Biochemist: The target is a MazF family transcriptional regulator from Kocuria sp. WN036: MGGLRLPAEFVRGAVFLADLGGGKRPWIVVSNNHRNRSLDNVAAVKVTTTAKYTSLATVVTLPEGECISGYVRCDSLTMIYKDEFDRHLGGLGRQTMAEVAEGLKAALSLS

The starting nanobody, numbered sequentially, is: DVQLQASGGGSVQAGGSLRLSCVASQNVSSFSSVGWYRQVPGSQRERVALIRGDDLIYAGSVEGRFTISRDNAKNSIYLQMNNLKPEDSAVYYCRAVRYSFYWGQGTQVTVSS

Here is the predicted structure of the unmutated complex.
């Protein structure tokens, strides 16, 4: 028995458009869901279309089949108010979010 | 489910005033933020004014002319629009934010020169 998935919520792996001063870009929510439900902001990382620095451990290439294409800059970790998000673009798959988690570990020197 | 009902639009001459209202089906103080957006046909919806906690945030084009407020007892959010200009003509939407985005239906504002 599956449940019906409701429209966009601020959950880990959700992708939103936001313009934080440099134009509208996709952002991926990376904060845990307990925090996401409790606070008025989330932690997120940006997606770029530029294939620079793709050899860095902090850059994740989005695989085909995801709701967006591009390169995740895991070193772009930013606290974003929920009201700064424009619209929901979708959610990233579990395996892709595991790669993003590895990129975040690299960006923050976590083991 | 969160429902928002916007009203108060209409036609006015340049220099006139209108007050928009948005009534929420739930306690307005429970939202992370509430605000007003506007859209002209063929353009992107743009933020006009926002309440986030105790902070009031305005688009530069409306600062000093528009005032956002809320009345928690009436579960209402207001936009007082003074010194209206033809470029303020748009459909105005209220939005609330909590676990998701919640939008009201639009109310048309038309400003004649």
């Amino acid at each position: 028995m599956g449940g019906l998935r409701l429209p966009a919520e601020f959950v880990r792996g959700a992708v939103f458009l936001a313009d934080l001063g440099g134009g509208k870009r996709p952002w991926i929510v990376v904060s845990n869901n307990h925090r996401n439900r409790s606070l008025d902001n989330v932690a997120a990382v940006k997606v770029t279309t530029t294939a620079k620095y793709t050899s860095l451990a902090t850059v994740v290439t989005l695989p085909e089949g995801e709701c967006i294409s591009g390169y995740v800059r895991c070193d772009s970790l930013t606290m974003i108010y929920k009201d700064e998000f424009d619209r929901h673009l979708g959610g990233l798959g579990r395996q892709t979010m595991a790669e993003v988690a590895e990129g975040l570990k690299a960006a923050l020197s976590l083991s | 489910d969160v429902q928002l009902q916007a009203s108060g639009g209409g036609s006015v001459q340049a220099g006139g005033s209108l007050r928009l209202s948005c009534v929420a089906s739930q306690n307005v103080s429970s939202f992370s933020s509430v605000g007003w957006y506007r859209q002209v046909p063929g353009s992107q919806r743009e933020r006009v004014a926002l309440i986030r906690g105790d902070d009031l945030i305005y688009a530069g084009s409306v600062e000093g002319r528009f005032t956002i407020s809320r009345d928690n007892a009436k579960n209402s959010i207001y936009l007082q629009m003074n010194n209206l200009k033809p470029e303020d003509s748009a459909v105005y939407y209220c939005r609330a934010v909590r676990y998701s985005f919640y939008w009201g239906q639009g109310t048309q504002v038309t400003v004649s020169s």

Structural biologist: All structures and binding changes here are predicted, not measured.

Biochemist: In the nanobody, CDR1's Ser32 touches target Asp40. In CDR3, Val97 meets target Phe10, Lys82 and Asp83, and Arg98 makes a backbone hydrogen bond to Lys82. Do S32T, V97L and R98K together enhance binding?

Structural biologist: No, predicted binding is greatly diminished, with no reliable pose. Leucine may crowd Val97's site, but the mutations can't be separated.

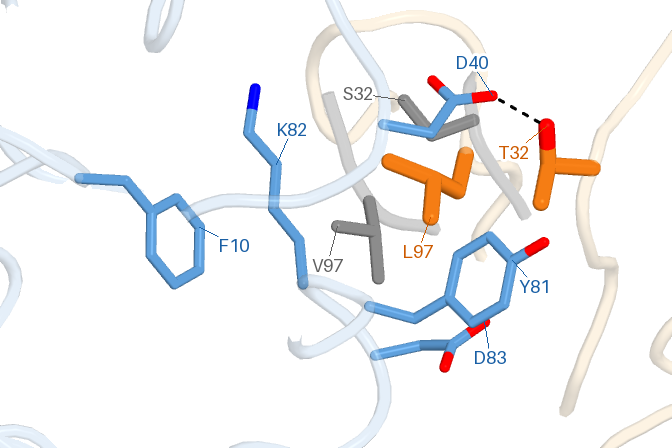
V97L and S32T near target Phe10, Asp40 and Asp83, with old side chains gray, new ones orange and target residues blue. Each close-up shows one of several predicted models, with close polar atoms joined by dashes; only those that persist from model to model count as bonds in the text.

Biochemist: CDR1's Ser33 hydrogen-bonds to target Asp83. Does S33V damage the interface?

Structural biologist: Yes, predicted binding suffers. Valine still touches Asp83 but lacks a hydroxyl for the carboxylate, the likely cause. Framework Gln44 also loses its hydrogen bond to target Lys24.

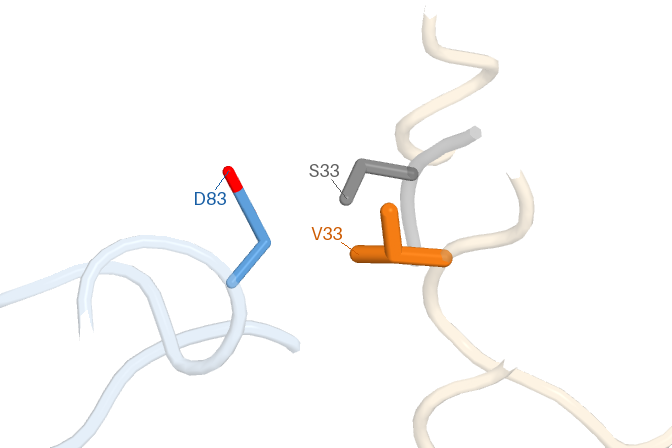
S33V beside target Asp83.

Biochemist: CDR2's Arg52 touches target Tyr81 and salt-bridges Asp83. Binder Tyr99 pairs backbones with target Phe10 and touches Arg37, while binder Phe101 contacts target Phe10, Phe16, Phe85 and Asp86. Do R52G, Y99E and F101L improve complementarity?

Structural biologist: No, modelled binding worsens sharply, and placement is uncertain. Removing the salt bridge and both rings may cost too much.

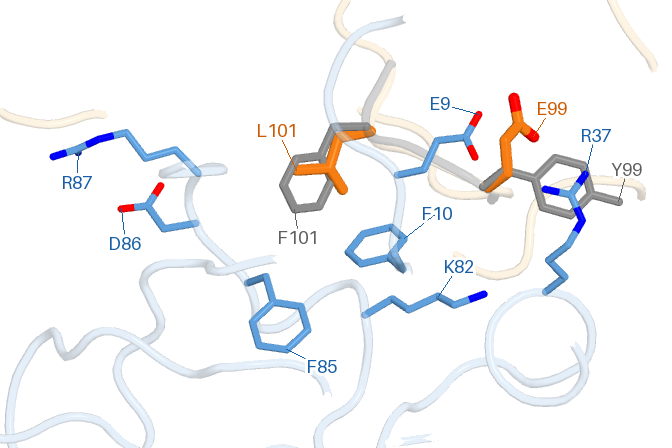
F101L and Y99E overlaid on the earlier pose, near target Phe10, Arg37 and Phe85.

Biochemist: Is binding worse or better with R98L alone, at that backbone bond to target Lys82?

Structural biologist: Better, the prediction says, making this the best design so far. Leu98 only grazes target Phe10 and Lys82, and binder Phe101 gains target Arg87. These contacts explain little; shedding positive charge near Lys82 may help.

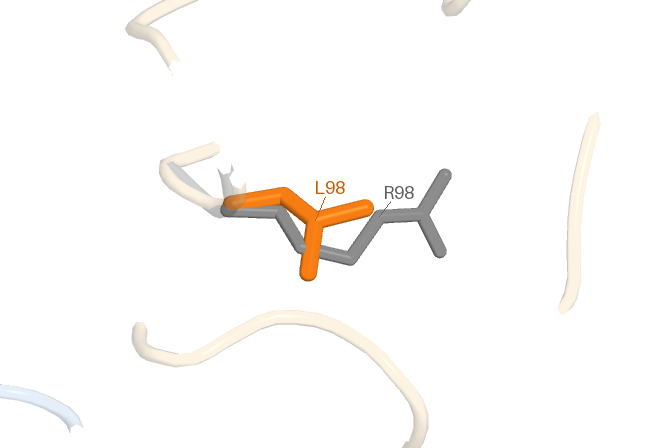
R98L, with no target residue close enough to draw.

Biochemist: Binder Tyr99 now has just its backbone pairing with target Phe10. Describe the effect of Y99I.

Structural biologist: Predicted affinity holds about steady, so tyrosine stays. Isoleucine keeps the pairing, which suggests the ring adds little here.

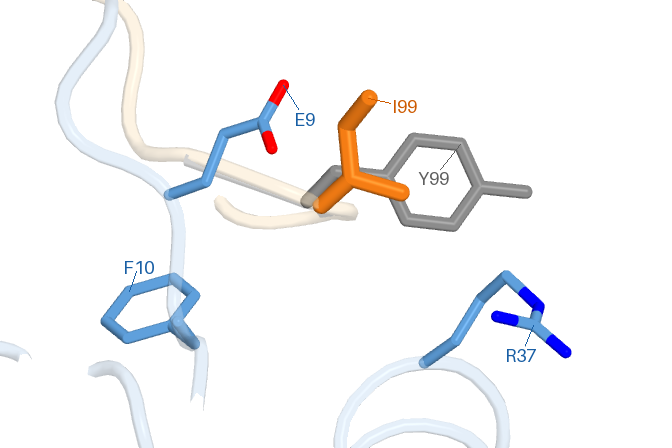
Y99I near target Glu9, Phe10 and Arg37.

Biochemist: Does Y99G, at the same pairing, enhance binding?

Structural biologist: No, predicted binding drops steeply, without a dependable pose. Glycine's flexibility may loosen a backbone that tyrosine and isoleucine hold extended.

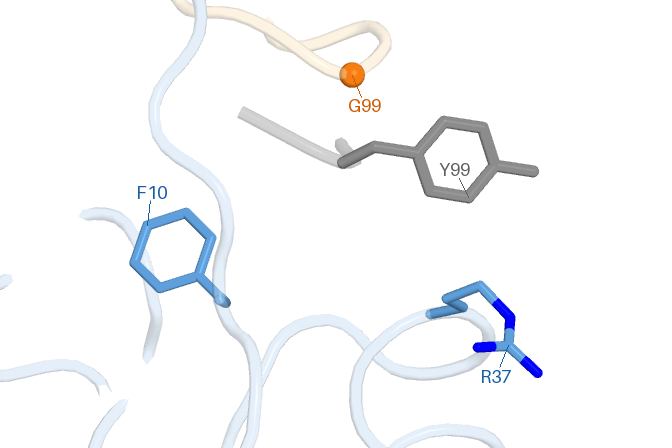
Y99G near target Phe10 and Arg37.

Biochemist: Binder Ser33 and CDR2's Leu50 both touch target Asp83. Do S33K and L50K, with Y99N at the backbone pairing, damage the interface?

Structural biologist: Yes, binding likely suffers badly, and no convincing complex emerges. Lysines could complement the aspartate, but may crowd it and repel binder Arg52.

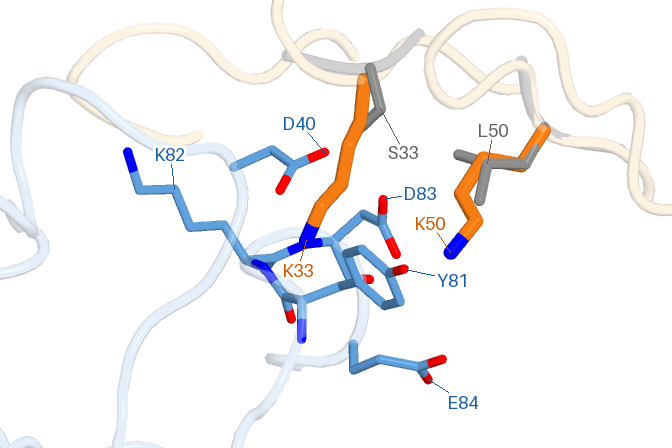
S33K and L50K overlaid on the earlier pose, near target Tyr81, Asp83 and Glu84.

Biochemist: Binder Ser100 touches target Pro7 and hydrogen-bonds to Ala8's backbone. Its neighbors Val97 and Phe101 both contact target Phe10. Do V97L, S100R and F101L improve complementarity?

Structural biologist: No, computed binding is much worse, with the pose unresolved. Reshaping both hydrophobic contacts may spoil the fit, though no mutation is isolated.

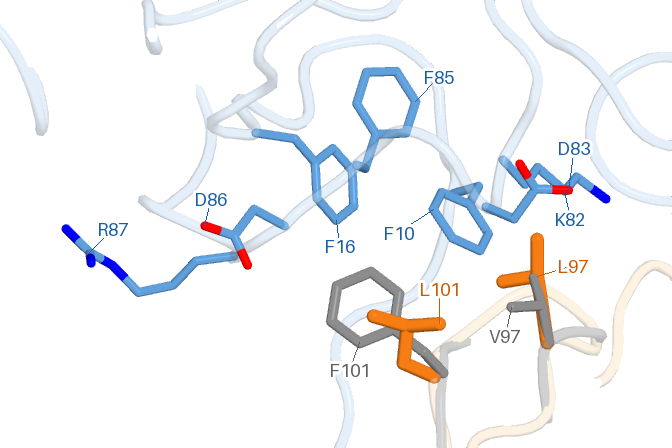
F101L and V97L overlaid on the earlier pose, near target Phe10, Phe16 and Phe85.

Biochemist: Binder Leu50 touches target Asp83, Leu98 grazes Phe10 and Lys82, and Ser100 lies against Pro7. Worse or better with L50P, L98F and S100K?

Structural biologist: Far worse, most likely, with no trustworthy pose. Proline may distort the binder strand carrying Arg52.

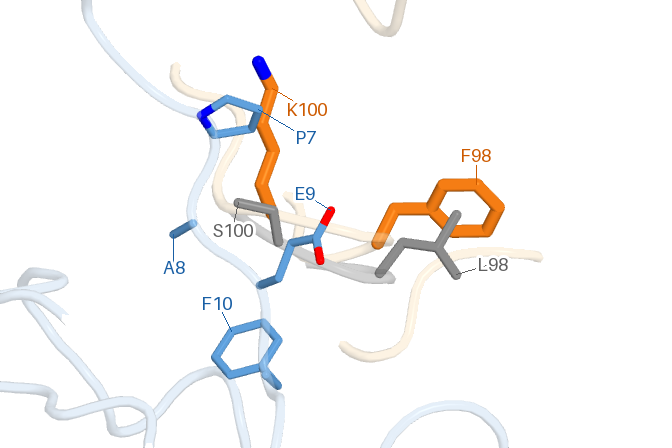
S100K and L98F near target Pro7, Ala8, Glu9 and Phe10.

Biochemist: Binder Ser33 bonds to target Asp83, Arg52 now bridges Asp83 and Glu84, and Phe101 meets the target's phenylalanines. Describe the effect of S33G, R52L and F101M.

Structural biologist: Predicted affinity falls heavily, and the binder can't be placed reliably. Stripping polar partners from that acidic patch is a plausible cause.

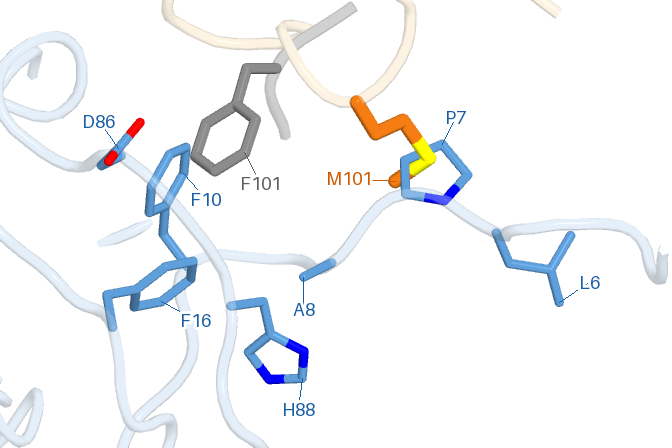
F101M overlaid on the earlier pose, near target Phe10, Phe16 and Asp86.

Biochemist: Binder Ser32 touches target Asp40, Tyr99 pairs with Phe10, and Phe101 sits against the phenylalanines. Do S32W, Y99W and F101L enhance binding?

Structural biologist: Yes, predicted binding is enhanced, and this becomes the best design so far. Trp32 covers target Ser38, Leu39 and Asp40. Trp99 contacts target Leu6 and Arg37, pairing backbones with Glu9 instead. Leu101 keeps the phenylalanine contacts, while binder Ser100 leaves target Pro7 and Ala8. The broad indole rings probably bury more surface, but the credit is shared.

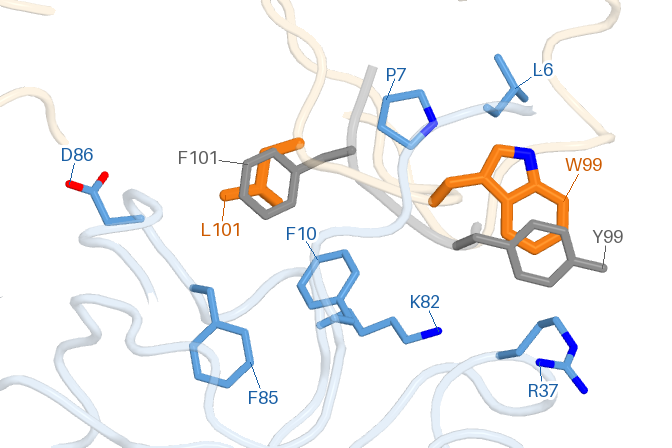
F101L and Y99W near target Leu6, Phe10, Arg37 and Phe85.

Biochemist: Binder Ser33 and Arg52 still hold target Asp83, and Ser100 now touches Glu9. Do S33V, R52K and S100T damage the interface?

Structural biologist: Yes, predicted binding suffers severely, leaving no credible pose. S33V is already unfavorable alone, and lysine may not reproduce arginine's grip on carboxylates.

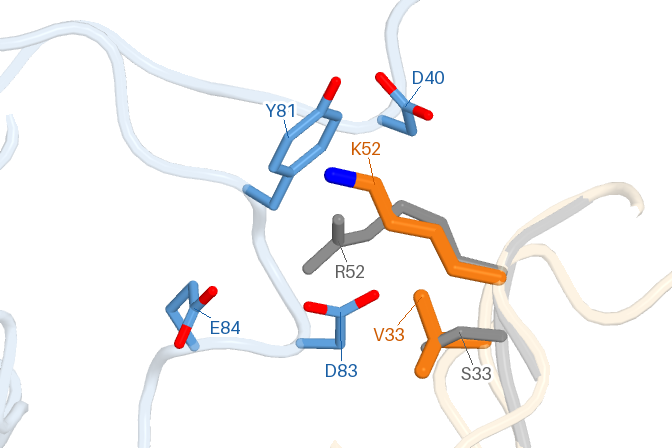
R52K and S33V overlaid on the earlier pose, near target Tyr81, Asp83 and Glu84.

Biochemist: Binder Leu98 grazes target Phe10 and Lys82, Ser100 touches Glu9, and Leu101 meets the phenylalanines and Arg87. Do L98M, S100R and L101F improve complementarity?

Structural biologist: Yes, modelled binding improves, so this is now the best design so far. Arg100 salt-bridges target Glu9, touches Leu6 and hydrogen-bonds to Pro7's backbone. Phe101 adds a backbone bond to Glu9, and binder Trp99 regains its pairing with target Phe10. Met98 makes little contact, and the salt bridges to target Glu84 disappear. A firmer hold on the Glu9 loop may explain the joint gain.

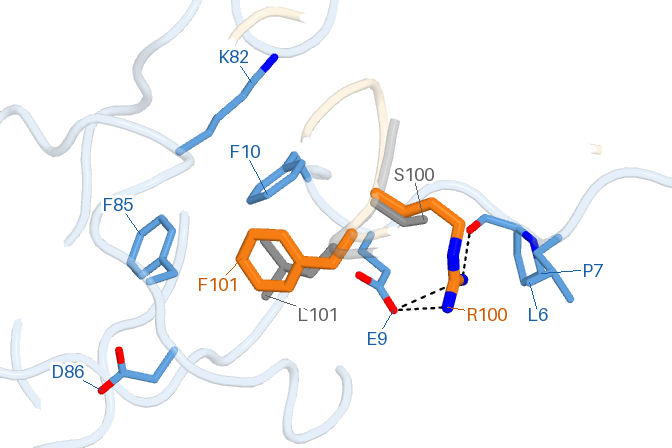
L101F and S100R near target Leu6, Pro7, Glu9 and Phe10.

Biochemist: Binder Trp99 now rests on target Arg5 and Ala8, pairing with Glu9 and Phe10. Worse or better with W99Y?

Structural biologist: Worse, most likely. Tyrosine keeps Ala8 and Glu9 but loses Arg5 and the Phe10 pairing, and restored salt bridges to target Glu84 don't compensate. The larger ring seems to seat this loop better.

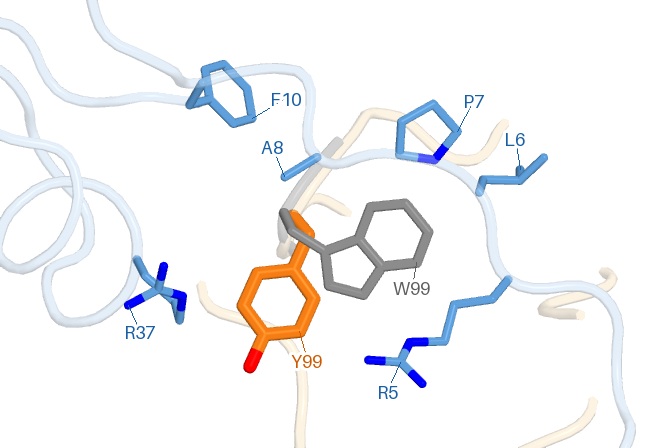
W99Y near target Arg5, Ala8 and Phe10.

Biochemist: Binder Trp32 covers target Ser38 through Asp40, Leu50 touches Asp83, and CDR3's Arg95 hydrogen-bonds to the backbone of target Asp83 and Phe85. Describe the effect of W32Y, L50F and R95K.

Structural biologist: Predicted affinity plunges, with no well-defined pose. Lysine may fail to span both backbone sites, or phenylalanine may crowd Asp83.

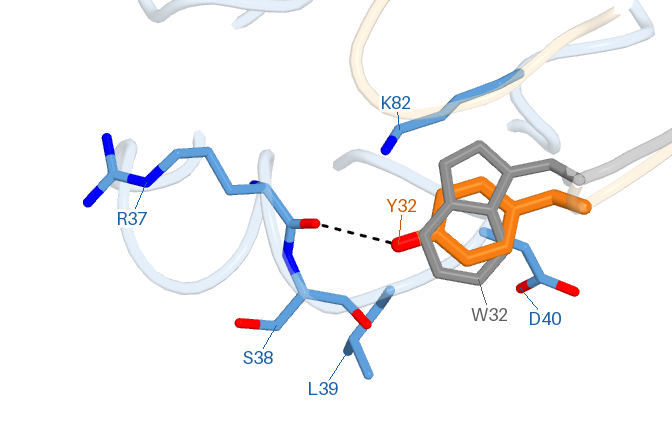
W32Y near target Ser38, Leu39 and Asp40.

Biochemist: With binder Trp32 against target Asp40, and Ser33 and Arg52 on Asp83, do W32E, S33Y and R52Y enhance binding?

Structural biologist: No, computed binding is greatly diminished and the pose is doubtful. Glutamate may repel Asp40, while bulky tyrosines replace Asp83's partners.

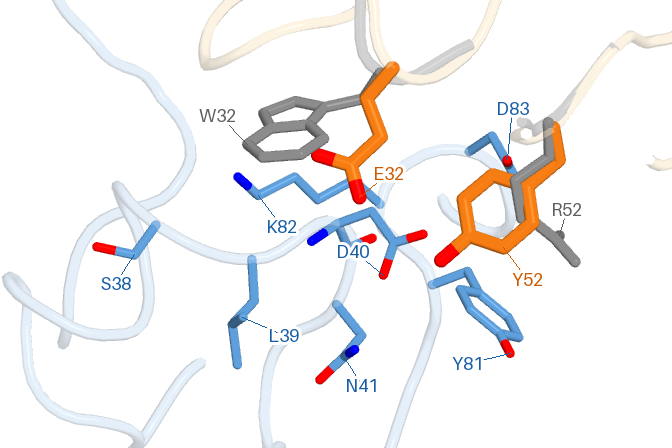
W32E and R52Y overlaid on the earlier pose, near target Asp40, Tyr81 and Asp83.

Biochemist: Binder Ser33 and Val97 touch target Asp83, and Arg100 bridges Glu9. Do S33D, V97L and R100K damage the interface?

Structural biologist: Yes, binding likely suffers greatly, with no settled pose. An aspartate facing Asp83 should be repelled, though the other mutations may contribute.

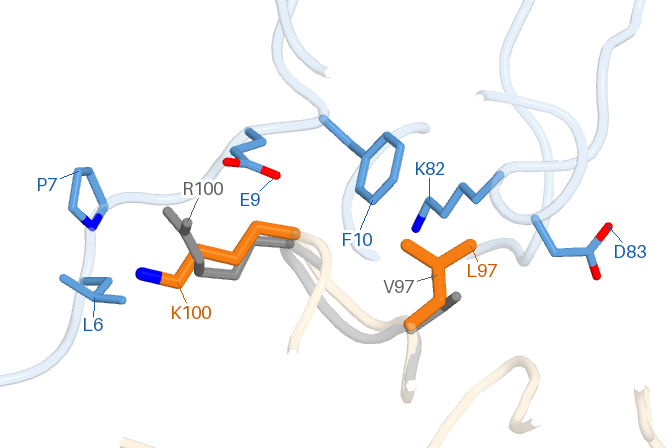
V97L and R100K overlaid on the earlier pose, near target Glu9, Phe10 and Asp83.

Biochemist: Which design is best overall?

Structural biologist: The one carrying S32W, R98M, Y99W and S100R, with Phe101 restored. It has a confidently modelled interface and far better predicted binding than the start: DVQLQASGGGSVQAGGSLRLSCVASQNVSSFWSVGWYRQVPGSQRERVALIRGDDLIYAGSVEGRFTISRDNAKNSIYLQMNNLKPEDSAVYYCRAVMWRFYWGQGTQVTVSS

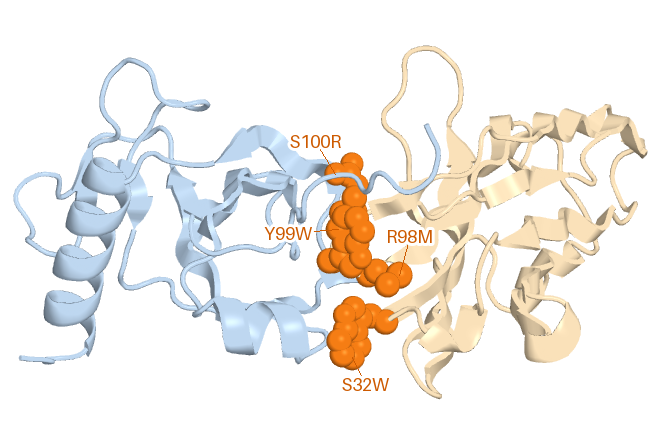
The final complex, with the target pale blue, the binder pale orange and side chains differing from the start as orange spheres.

Biochemist: What does this target want from a binder?

Structural biologist: The predictions favor surrounding target Asp83 with binder Ser33's small hydroxyl, Arg52's charge, Arg95's backbone-binding guanidinium, and hydrophobic Leu50 and Val97. Along the target's N-terminal loop, they favor backbone pairing through Trp99, with Arg100 facing Glu9. Binder position 101 suits phenylalanine, or possibly leucine, against target Phe10, Phe16 and Phe85. Tryptophan at 32 covers target Ser38 through Asp40, and 98 suits uncharged leucine or methionine. Support for 32 and 100 comes only from combined mutations.

The predictions argue against valine at 33, glycine at 99, and shrinking Trp99 to tyrosine. Every mutant that changes binder position 50, 52, 95 or 97 also fares far worse in the models, although always alongside other mutations.